What improves an antibody Fv against a Georgenia ATPase domain

The target is a histidine kinase-like ATPase domain-containing protein from Georgenia.

Target sequence: MADPHGPRPTATPPADAGPSLGSWTLTDARELGVLRRSATAALHPAPREEAAQRLLLVLSELATNALKYGSQPVTVSLHAANGGWLLDVRDGNWRTPPGHRARDDGRPGGYGLRILDTVTTAWGWYPGPDDGVKHVWAVVPAAGA

Starting Fv, numbered sequentially along each chain: VH: QVQLVQSGAEVKKPGSSVKVSCKASGYTFGKYAIHWVRQAPGQGLEWMGWILLGLDYTQYNEKFKGRVTITADKSTSTAYMELSSLRSEDTAVYYCARTNKKGAYWGQGTTVTVSS VL: DIQMTQSPSSLSASVGDRVTITCKASQNINKDLAWYQQKPGKAPKSLISSASTLQSGVPSRFSGSGSGTDFTLTISSLQPEDFATYFCQQRFGATRTFGQGTKVEIK

Co-folded model of the target and the binder:
């Protein structure tokens, strides 16, 4: 009975979502610069530059995925987490697990969500308890990989 | 019209199990999450868990870990909540609810009484 | 776990009074908060979602406000049919938590 595609990827929420540090609605990619600055300003205490850049890389990948493969409304939430941060990006495309971008064409950030395996301690997705949303989340360490 | 109709009242002995049904109509079953919420006599509302059948996804309140199972049968448009190892403090009215951003549609409630 | 604490546990008021019920979350939940009304012997009814969005069919005397950890439900001019218990609910993330409820009694 094994399906050659296997079972659908298991959805799971993050284990330890801490308090919210901020939340932002995103309508298109032109807002990513403001979003990145706002997210950085919400970090307390101010992190090392390397950790901040790691967070912003993950933020850009999750937000871009939601804008390209999800649907509005797109909301980015930033949370405290043990040893770092949790990013949670909601979009309206609840039926589809997070996807990869179209075939890589060499643009920056064109590797899709595979980079998350390298730069996060955990990531995943889950449908919201209310219809119409999908959450894609990642735990970003404040310390070096 | 969205309707959630629950099974009838039950009287159970401690240590047994109960399975409450919630038959949905008036919308595409499986598109919306079905939540289970209970209310002990004179007490507040306690969330037990939810299921989104279209993705075979369930989430439970940790308090009930290992004792609650939420399932659904798409062919009959029915959700189920089974609570095992019943105790007297499980005496409550059990509600199913379909929720979304705009609100919730609630079943009429099912009284479960656990007494020896 | 996110705890929700309502105040007061109960109150008595006269028809026409302004009634305020508060709900405090144990952590920042943004605006992911709902309010419900429950009359004796009945299932709860949705009043407000997303902290301030009034549900269809709910009278305009009901309003909600707040963000973060502190939230308020206000009934601007209490009517006899508003005798009920009111619950807040956090809708943040994958779990849900209700406040303990506030019973509103008409004098």
């Amino acid at each position: 009975m094994a399906d050659p595609h296997g079972p659908r990827p298991t959805a799971t929420p993050p284990a330890d979502a801490g308090p919210s540090l901020g939340s932002w609605t995103l309508t298109d990619a032109r807002e990513l610069g403001v979003l990145r600055r706002s997210a950085t300003a919400a970090l307390h205490p101010a992190p090392r530059e390397e950790a901040a850049q790691r967070l912003l890389l993950v933020l850009s990948e999750l937000a871009t995925n939601a804008l390209k493969y999800g649907s509005q409304p797109v909301t980015v939430s930033l949370h405290a987490a043990n040893g770092g941060w949790l990013l949670d990006v909601r979009d309206g495309n609840w039926r589809t697990p997070p996807g990869h971008r179209a075939r890589d064409d060499g643009r920056p950030g064109g590797y899709g969500l595979r980079i998350l395996d390298t730069v996060t301690t955990a990531w995943g997705w889950y449908p919201g308890p209310d219809d119409g949303v999908k959450h894609v989340w990642a735990v970003v360490p404040a310390a070096g990989a | 019209q969205v309707q959630l109709v629950q099974s009838g009242a039950e009287v159970k002995k401690p240590g047994s199990s109960v399975k409450v049904s919630c038959k949905a109509s008036g919308y595409t079953f499986g598109k919306y999450a079905i939540h289970w919420v209970r209310q002990a006599p004179g007490q507040g509302l306690e969330w037990m868990g939810w299921i989104l059948l279209g993705l075979d996804y369930t989430q439970y309140n940790e308090k009930f870990k290992g004792r609650v199972t939420i399932t659904a049968d798409k062919s009959t448009s029915t959700a189920y909540m089974e609570l095992s190892s019943l105790r007297s403090e499980d005496t409550a009215v059990y509600y199913c609810a379909r929720t979304n951003k705009k609100g919730a549609y609630w079943g009429q409630g099912t009284t479960v009484t656990v007494s020896s | 776990d996110i705890q929700m604490t309502q105040s007061p546990s109960s109150l008595s008021a006269s028809v026409g009074d302004r009634v305020t019920i508060t709900c405090k979350a144990s952590q920042n939940i943004n605006k992911d908060l709902a309010w419900y009304q429950q009359k004796p012997g009945k299932a709860p009814k949705s009043l407000i979602s997303s902290a301030s969005t009034l549900q269809s069919g709910v009278p305009s005397r009901f309003s909600g406000s707040g963000s973060g950890t502190d939230f308020t439900l206000t009934i601007s001019s209490l009517q006899p049919e508003d005798f009920a218990t009111y619950f807040c609910q956090q809708r943040f993330g994958a779990t849900r938590t209700f406040g303990q409820g506030t019973k509103v009694e008409i004098k």

All structures and binding effects here are computed, not measured.

Q: The first mutant combines heavy-chain K31Y and L52W with light-chain G93V. K31 and L52 rest against target W94, L52 also meets P127, and G93 grazes Y126 and P129. Is predicted binding weaker or stronger?

A: Far weaker, so the starting design remains the incumbent. No reliable binding position emerges. All three swaps add bulk, which may crowd the interface.

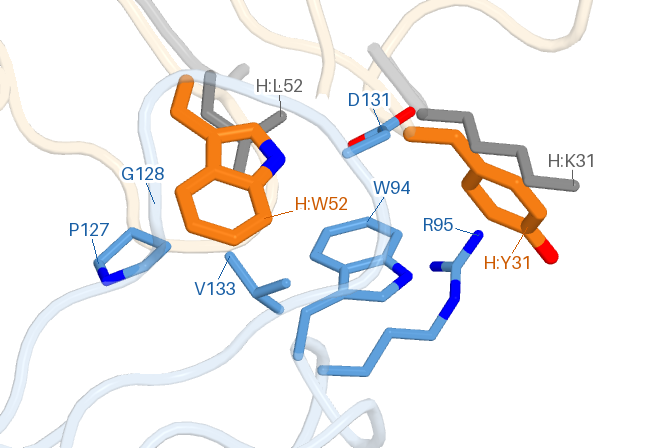
Heavy-chain L52W and K31Y overlaid on the earlier pose near target W94 and P127, with old side chains gray, new ones orange and target residues blue. In every panel, a dashed line is a polar contact in that particular model; a bond that most other predictions lack is treated as absent in the text.

Q: Heavy-chain K31P, Y32W and L55M replace residues touching, respectively, target W94, D131, and the W94/W125/P127 patch. How does this mutant stack up against the incumbent on predicted binding?

A: Behind it. P31 adds target G132 and M55 keeps the patch, but W32 leaves D131 and only brushes P129 and D130. Light-chain Q27 also loses target G18 and P19, suggesting a small shift in fit.

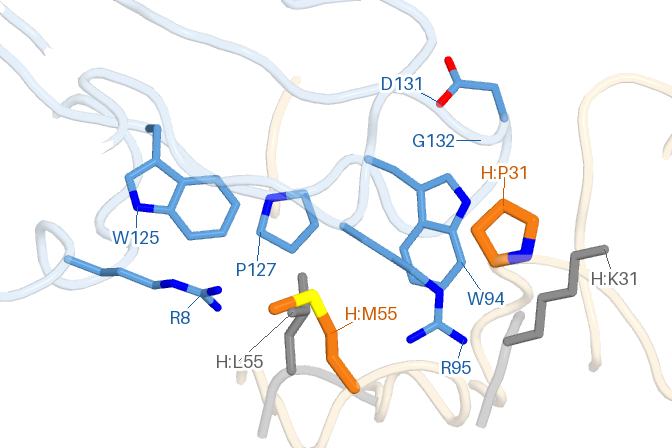
Heavy-chain L55M and K31P near target W94, W125 and P127.

Q: In the heavy chain, G30 skims target W94, G54 has no stable contact, and T99 hydrogen-bonds to target D130 and the P129 backbone. Do G30R, G54S and T99V damage predicted binding?

A: They don't; it improves, and this mutant becomes the incumbent. V99 trades those bonds for packing against D130, while R30 and S54 hold no lasting contact. Heavy-chain K31 gains a backbone hydrogen bond to target R95 and light-chain N30 bonds to S77, though some other contacts disappear. The loops may settle better, but no single swap can be credited.

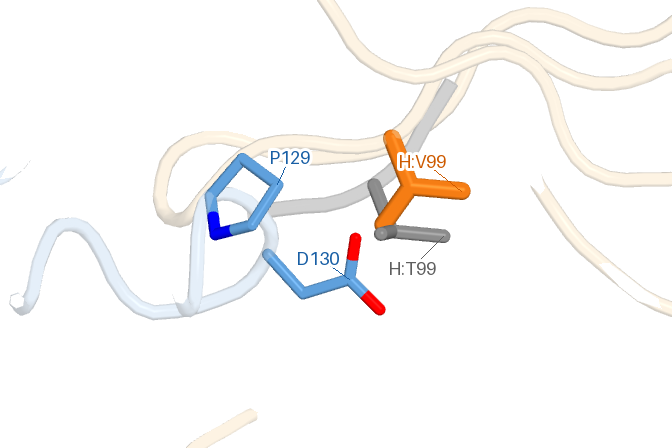
Heavy-chain T99V beside target P129 and D130.

Q: Heavy-chain A33 lies against target P129, L55 covers W125 and P127, and N100 grazes P129 and D130. Do A33D, L55R and N100Q impair predicted binding?

A: Yes, severely, and the complex cannot be modelled reliably. Two charges replace nonpolar side chains facing prolines and a tryptophan, probably a poor trade.

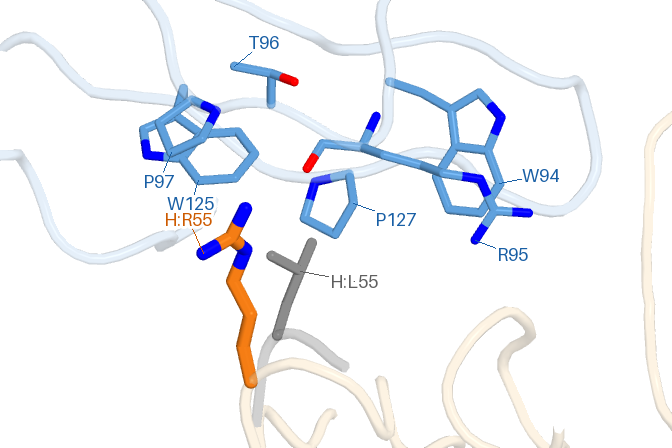
Heavy-chain L55R overlaid on the earlier pose near target W125 and P127.

Q: Heavy-chain L55 covers target W125 and P127, heavy-chain Y57 spans A11, P13, Y126 and P127, and light-chain S50 brushes D131. Is predicted binding weaker or stronger with L55I, Y57R and S50G?

A: Much weaker, with no dependable placement. Replacing a broad aromatic ring with a charged chain on this nonpolar surface is a plausible cause.

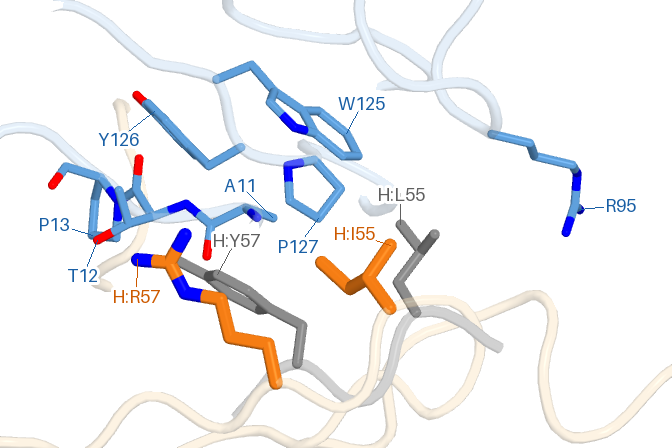
Heavy-chain Y57R and L55I overlaid on the earlier pose near target P13, Y126 and P127.

Q: Heavy-chain Y32L changes a residue skimming target R95, and Y57H changes that same broad ring. Light-chain N28E alters a residue with packing and a backbone bond to target S20. Where does predicted binding stand against the incumbent?

A: Far behind. L32 reaches D130 and D131, but H57 loses P13 and Y126, and E28 loses the backbone bond. Heavy-chain W50 also leaves target P127. Histidine may be too small and polar for this patch.

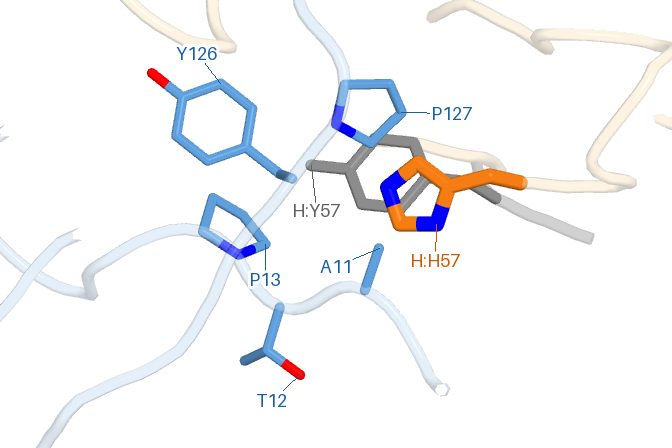
Heavy-chain Y57H near target A11, P13, Y126 and P127.

Q: Heavy-chain S54G and V99T restore the original residues at a noncontacting position and one against target D130. Light-chain D32N removes a salt bridge to target R90. Is predicted binding damaged?

A: It is, badly, and no convincing complex forms. Undoing part of the earlier gain, losing the charge pair, or both could be responsible.

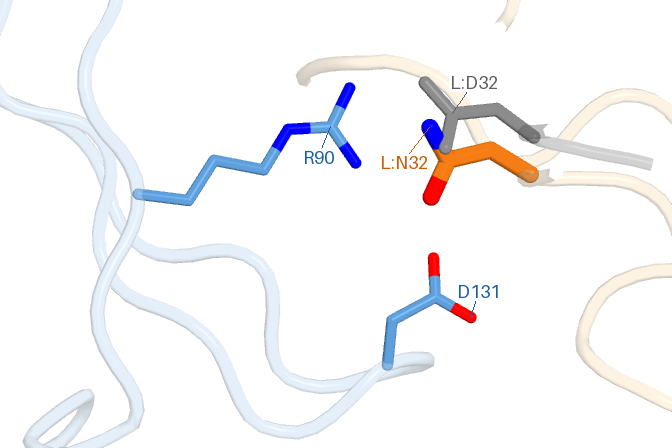
Light-chain D32N overlaid on the earlier pose near target R90 and D131.

Q: Heavy-chain Y57 spans the target P13/Y126 patch, heavy-chain K101 touches D131 and bonds backbone to backbone with D130, and light-chain D32 pairs with R90. Do Y57F, K101R and D32S impair predicted binding?

A: No, they improve it, giving a new incumbent. F57 and R101 keep their predecessors' contacts, and S32 hydrogen-bonds to R90. Heavy-chain H35 and Q59 gain packing with target D130 and P13 respectively, as does light-chain R91 with D131. Neither the tyrosine hydroxyl nor the R90 salt bridge appears essential, so losing that bridge may not explain the previous mutant.

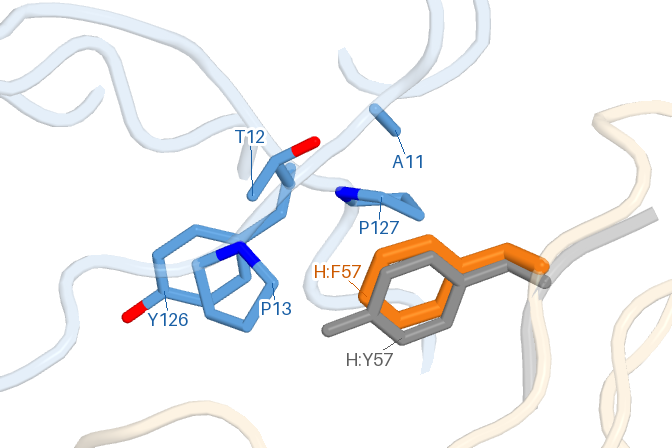
Heavy-chain Y57F against target A11, P13, Y126 and P127.

Q: Heavy-chain L52 and L55 share target P127 and touch W94 and W125 respectively, while light-chain L54 has no stable contact. Is predicted binding weaker or stronger with heavy-chain L52M and L55N plus light-chain L54R?

A: Far weaker, and the binding position becomes uncertain. Polar asparagine probably suits the tryptophan and proline surface poorly, though its effect is not isolated.

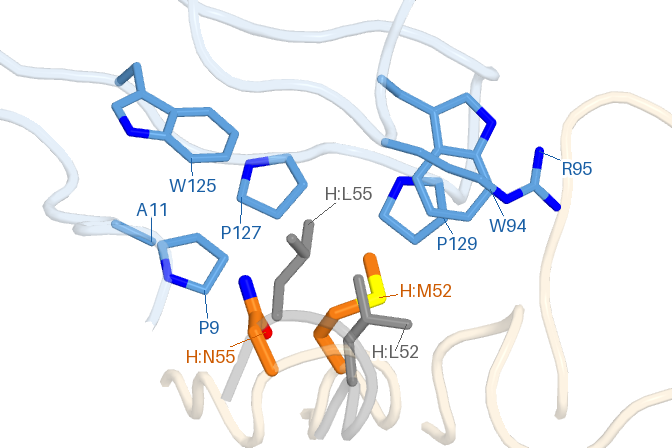
Heavy-chain L52M and L55N near target W94, W125 and P127.

Q: In the light chain, N28 touches target S20, S32 bonds to R90, and R91 bonds to the D130 backbone and forms a salt bridge with D131. How do N28Q, S32R and R91Y compare with the incumbent on predicted binding?

A: They fall behind. Q28 keeps S20, but Y91 retains only packing with D131. R32 takes over the salt bridge while sitting close to target R90, where like charges probably repel. Light-chain N30 also loses its bonds to target S23 and S77.

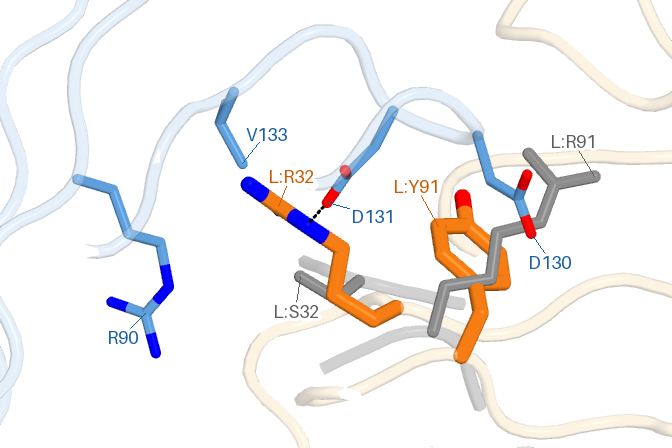
Light-chain S32R and R91Y near target R90, D130 and D131.

Q: Heavy-chain Y32 grazes target R95. Light-chain F92 lies against target H79 and R90 with a backbone bond to H135, and light-chain A94 meets P13 and Y126. Do Y32H, F92L and A94V damage predicted binding?

A: They do; it suffers. H32 and V94 keep the same partners, but L92 holds none. Losing the flat ring against histidine and arginine is the likeliest explanation.

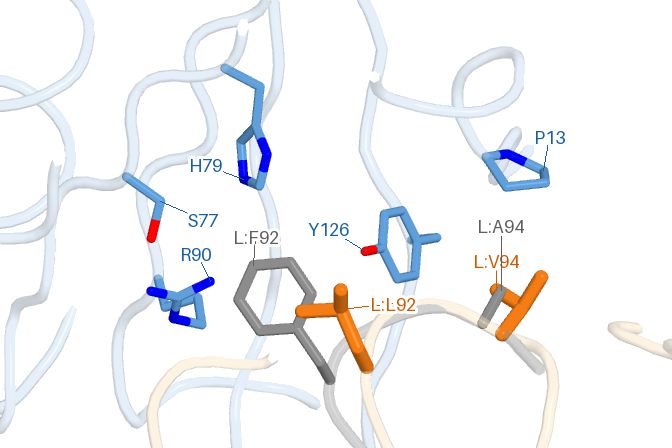
Light-chain A94V and F92L near target P13, Y126, H79 and R90.

Q: Heavy-chain W50 covers target P127 and P129, light-chain F92 meets H79 and R90, and light-chain G93 skims Y126. Do W50I, F92I and G93R impair predicted binding?

A: Yes, greatly, leaving no trustworthy model of the complex. Two aromatic faces vanish, and arginine may not fit where glycine sat.

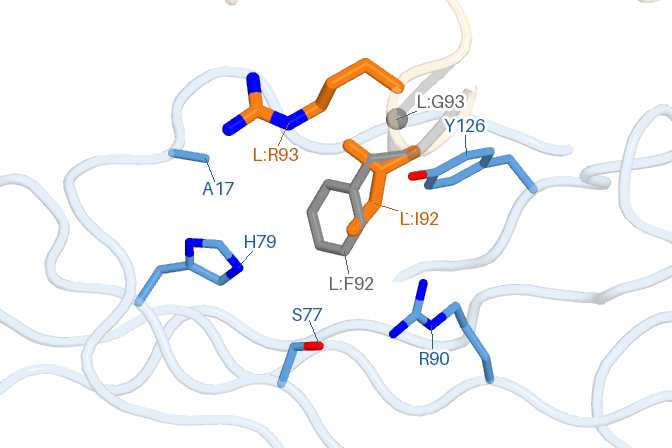
Light-chain F92I and G93R overlaid on the earlier pose near target H79, R90 and Y126.

Q: Light-chain N28 touches target S20, G93 brushes Y126, and R96 forms a salt bridge with D130. Is predicted binding weaker or stronger with N28R, G93S and R96F?

A: Much weaker, with no reliable docking. Phenylalanine cannot balance D130's charge, and serine may restrict a loop that needs glycine's flexibility.

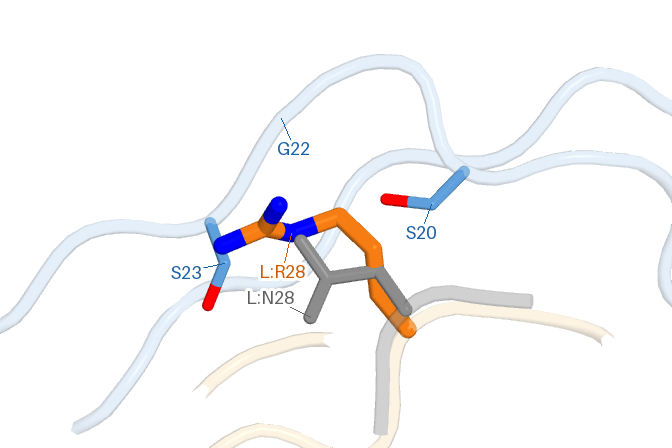
Light-chain N28R overlaid on the earlier pose near target S20 and S23.

Q: Heavy-chain D56G changes a residue with no stable contact in the incumbent. Light-chain R91T and F92D replace partners of target D130/D131 and H79/R90/H135 respectively. How does predicted binding stack up?

A: Behind the incumbent. G56 remains out of contact, T91 keeps just a hydrogen bond to D131, and D92 forms a salt bridge with R90. That new pair apparently cannot repay the broader contacts lost.

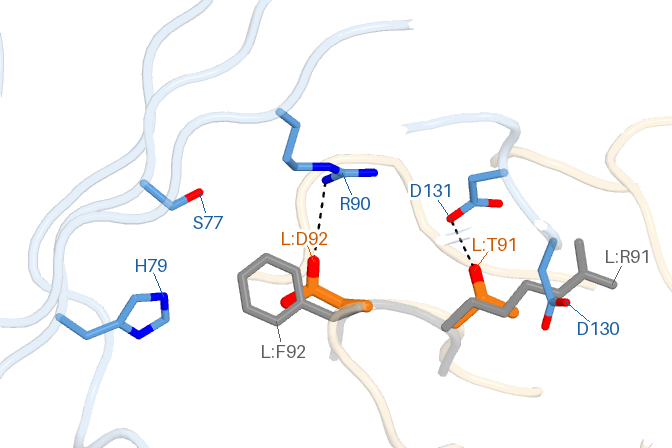
Light-chain R91T and F92D near target H79, R90, D130 and D131.

Q: Heavy-chain L52 touches target W94 and P127, heavy-chain R101 meets D130 and D131, and light-chain N28 rests on S20. Do L52F, R101K and N28G damage predicted binding?

A: They do. F52 adds P129 and K101 keeps its contacts, but G28 only grazes S20, and light-chain R91 loses packing with target D130. Those losses may outweigh the added contact.

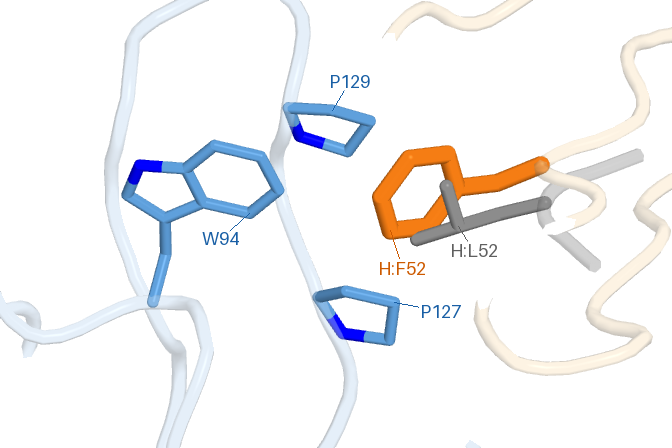
Heavy-chain L52F near target W94, P127 and P129.

Q: Heavy-chain K31 has a backbone bond to target R95, light-chain G93 skims Y126, and light-chain R96 pairs with D130. Do K31T, G93S and R96K impair predicted binding?

A: Yes, severely. All three keep their contacts, although heavy-chain H35 and Q59 and light-chain N28 lose packing. The contacts do not readily explain so large a drop.

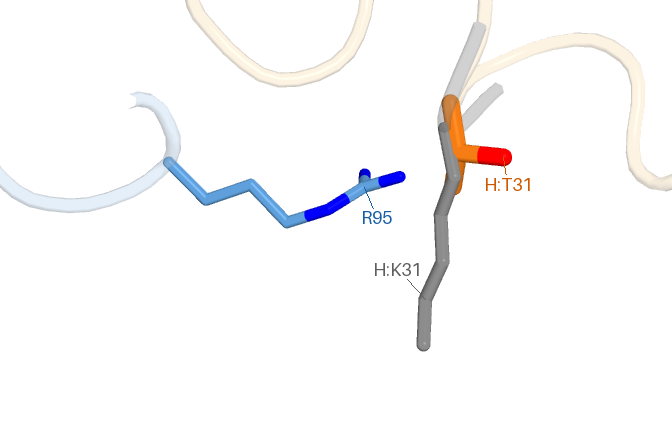
Heavy-chain K31T beside target R95.

The best design overall carries heavy-chain G30R, G54S, Y57F, T99V and K101R with light-chain D32S. It is predicted to bind far better than the start, with moderate confidence in its modelled interface.

Final sequence: VH: QVQLVQSGAEVKKPGSSVKVSCKASGYTFRKYAIHWVRQAPGQGLEWMGWILLSLDFTQYNEKFKGRVTITADKSTSTAYMELSSLRSEDTAVYYCARVNRKGAYWGQGTTVTVSS VL: DIQMTQSPSSLSASVGDRVTITCKASQNINKSLAWYQQKPGKAPKSLISSASTLQSGVPSRFSGSGSGTDFTLTISSLQPEDFATYFCQQRFGATRTFGQGTKVEIK

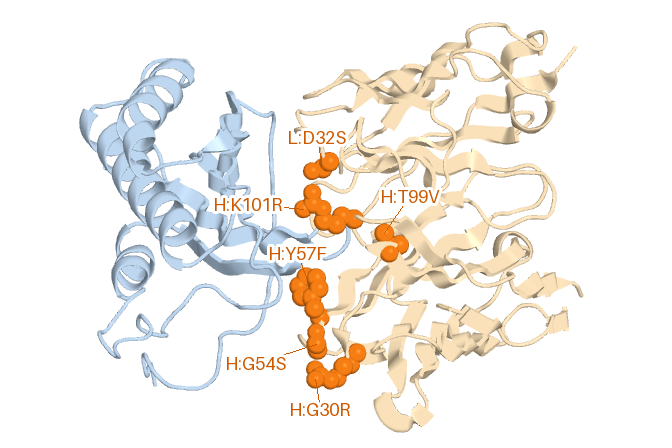
The final complex, with the target pale blue, the binder pale orange and side chains that differ from the start as orange spheres.

The predictions favor nonpolar cover for the target's P13, W94, W125, Y126, P127 and P129, supplied by heavy-chain A33, W50, L52, L55 and F57 and light-chain A94. At the acidic D130/D131 loop they favor arginines at light-chain 91 and 96, supported by heavy-chain H35, V99 and R101. Around target H79 and R90 they favor an aromatic ring at light-chain 92 and a small polar serine at light-chain 32, with light-chain N28 and N30 reaching target S20, S23 and S77.

They disfavor charged or polar replacements on the nonpolar patch, positive charge beside target R90, and loss of the rings at heavy-chain 50 or light-chain 92. Every mutant replacing light-chain G93 also fares far worse in prediction. Because the swaps come in groups, each preference is an inference.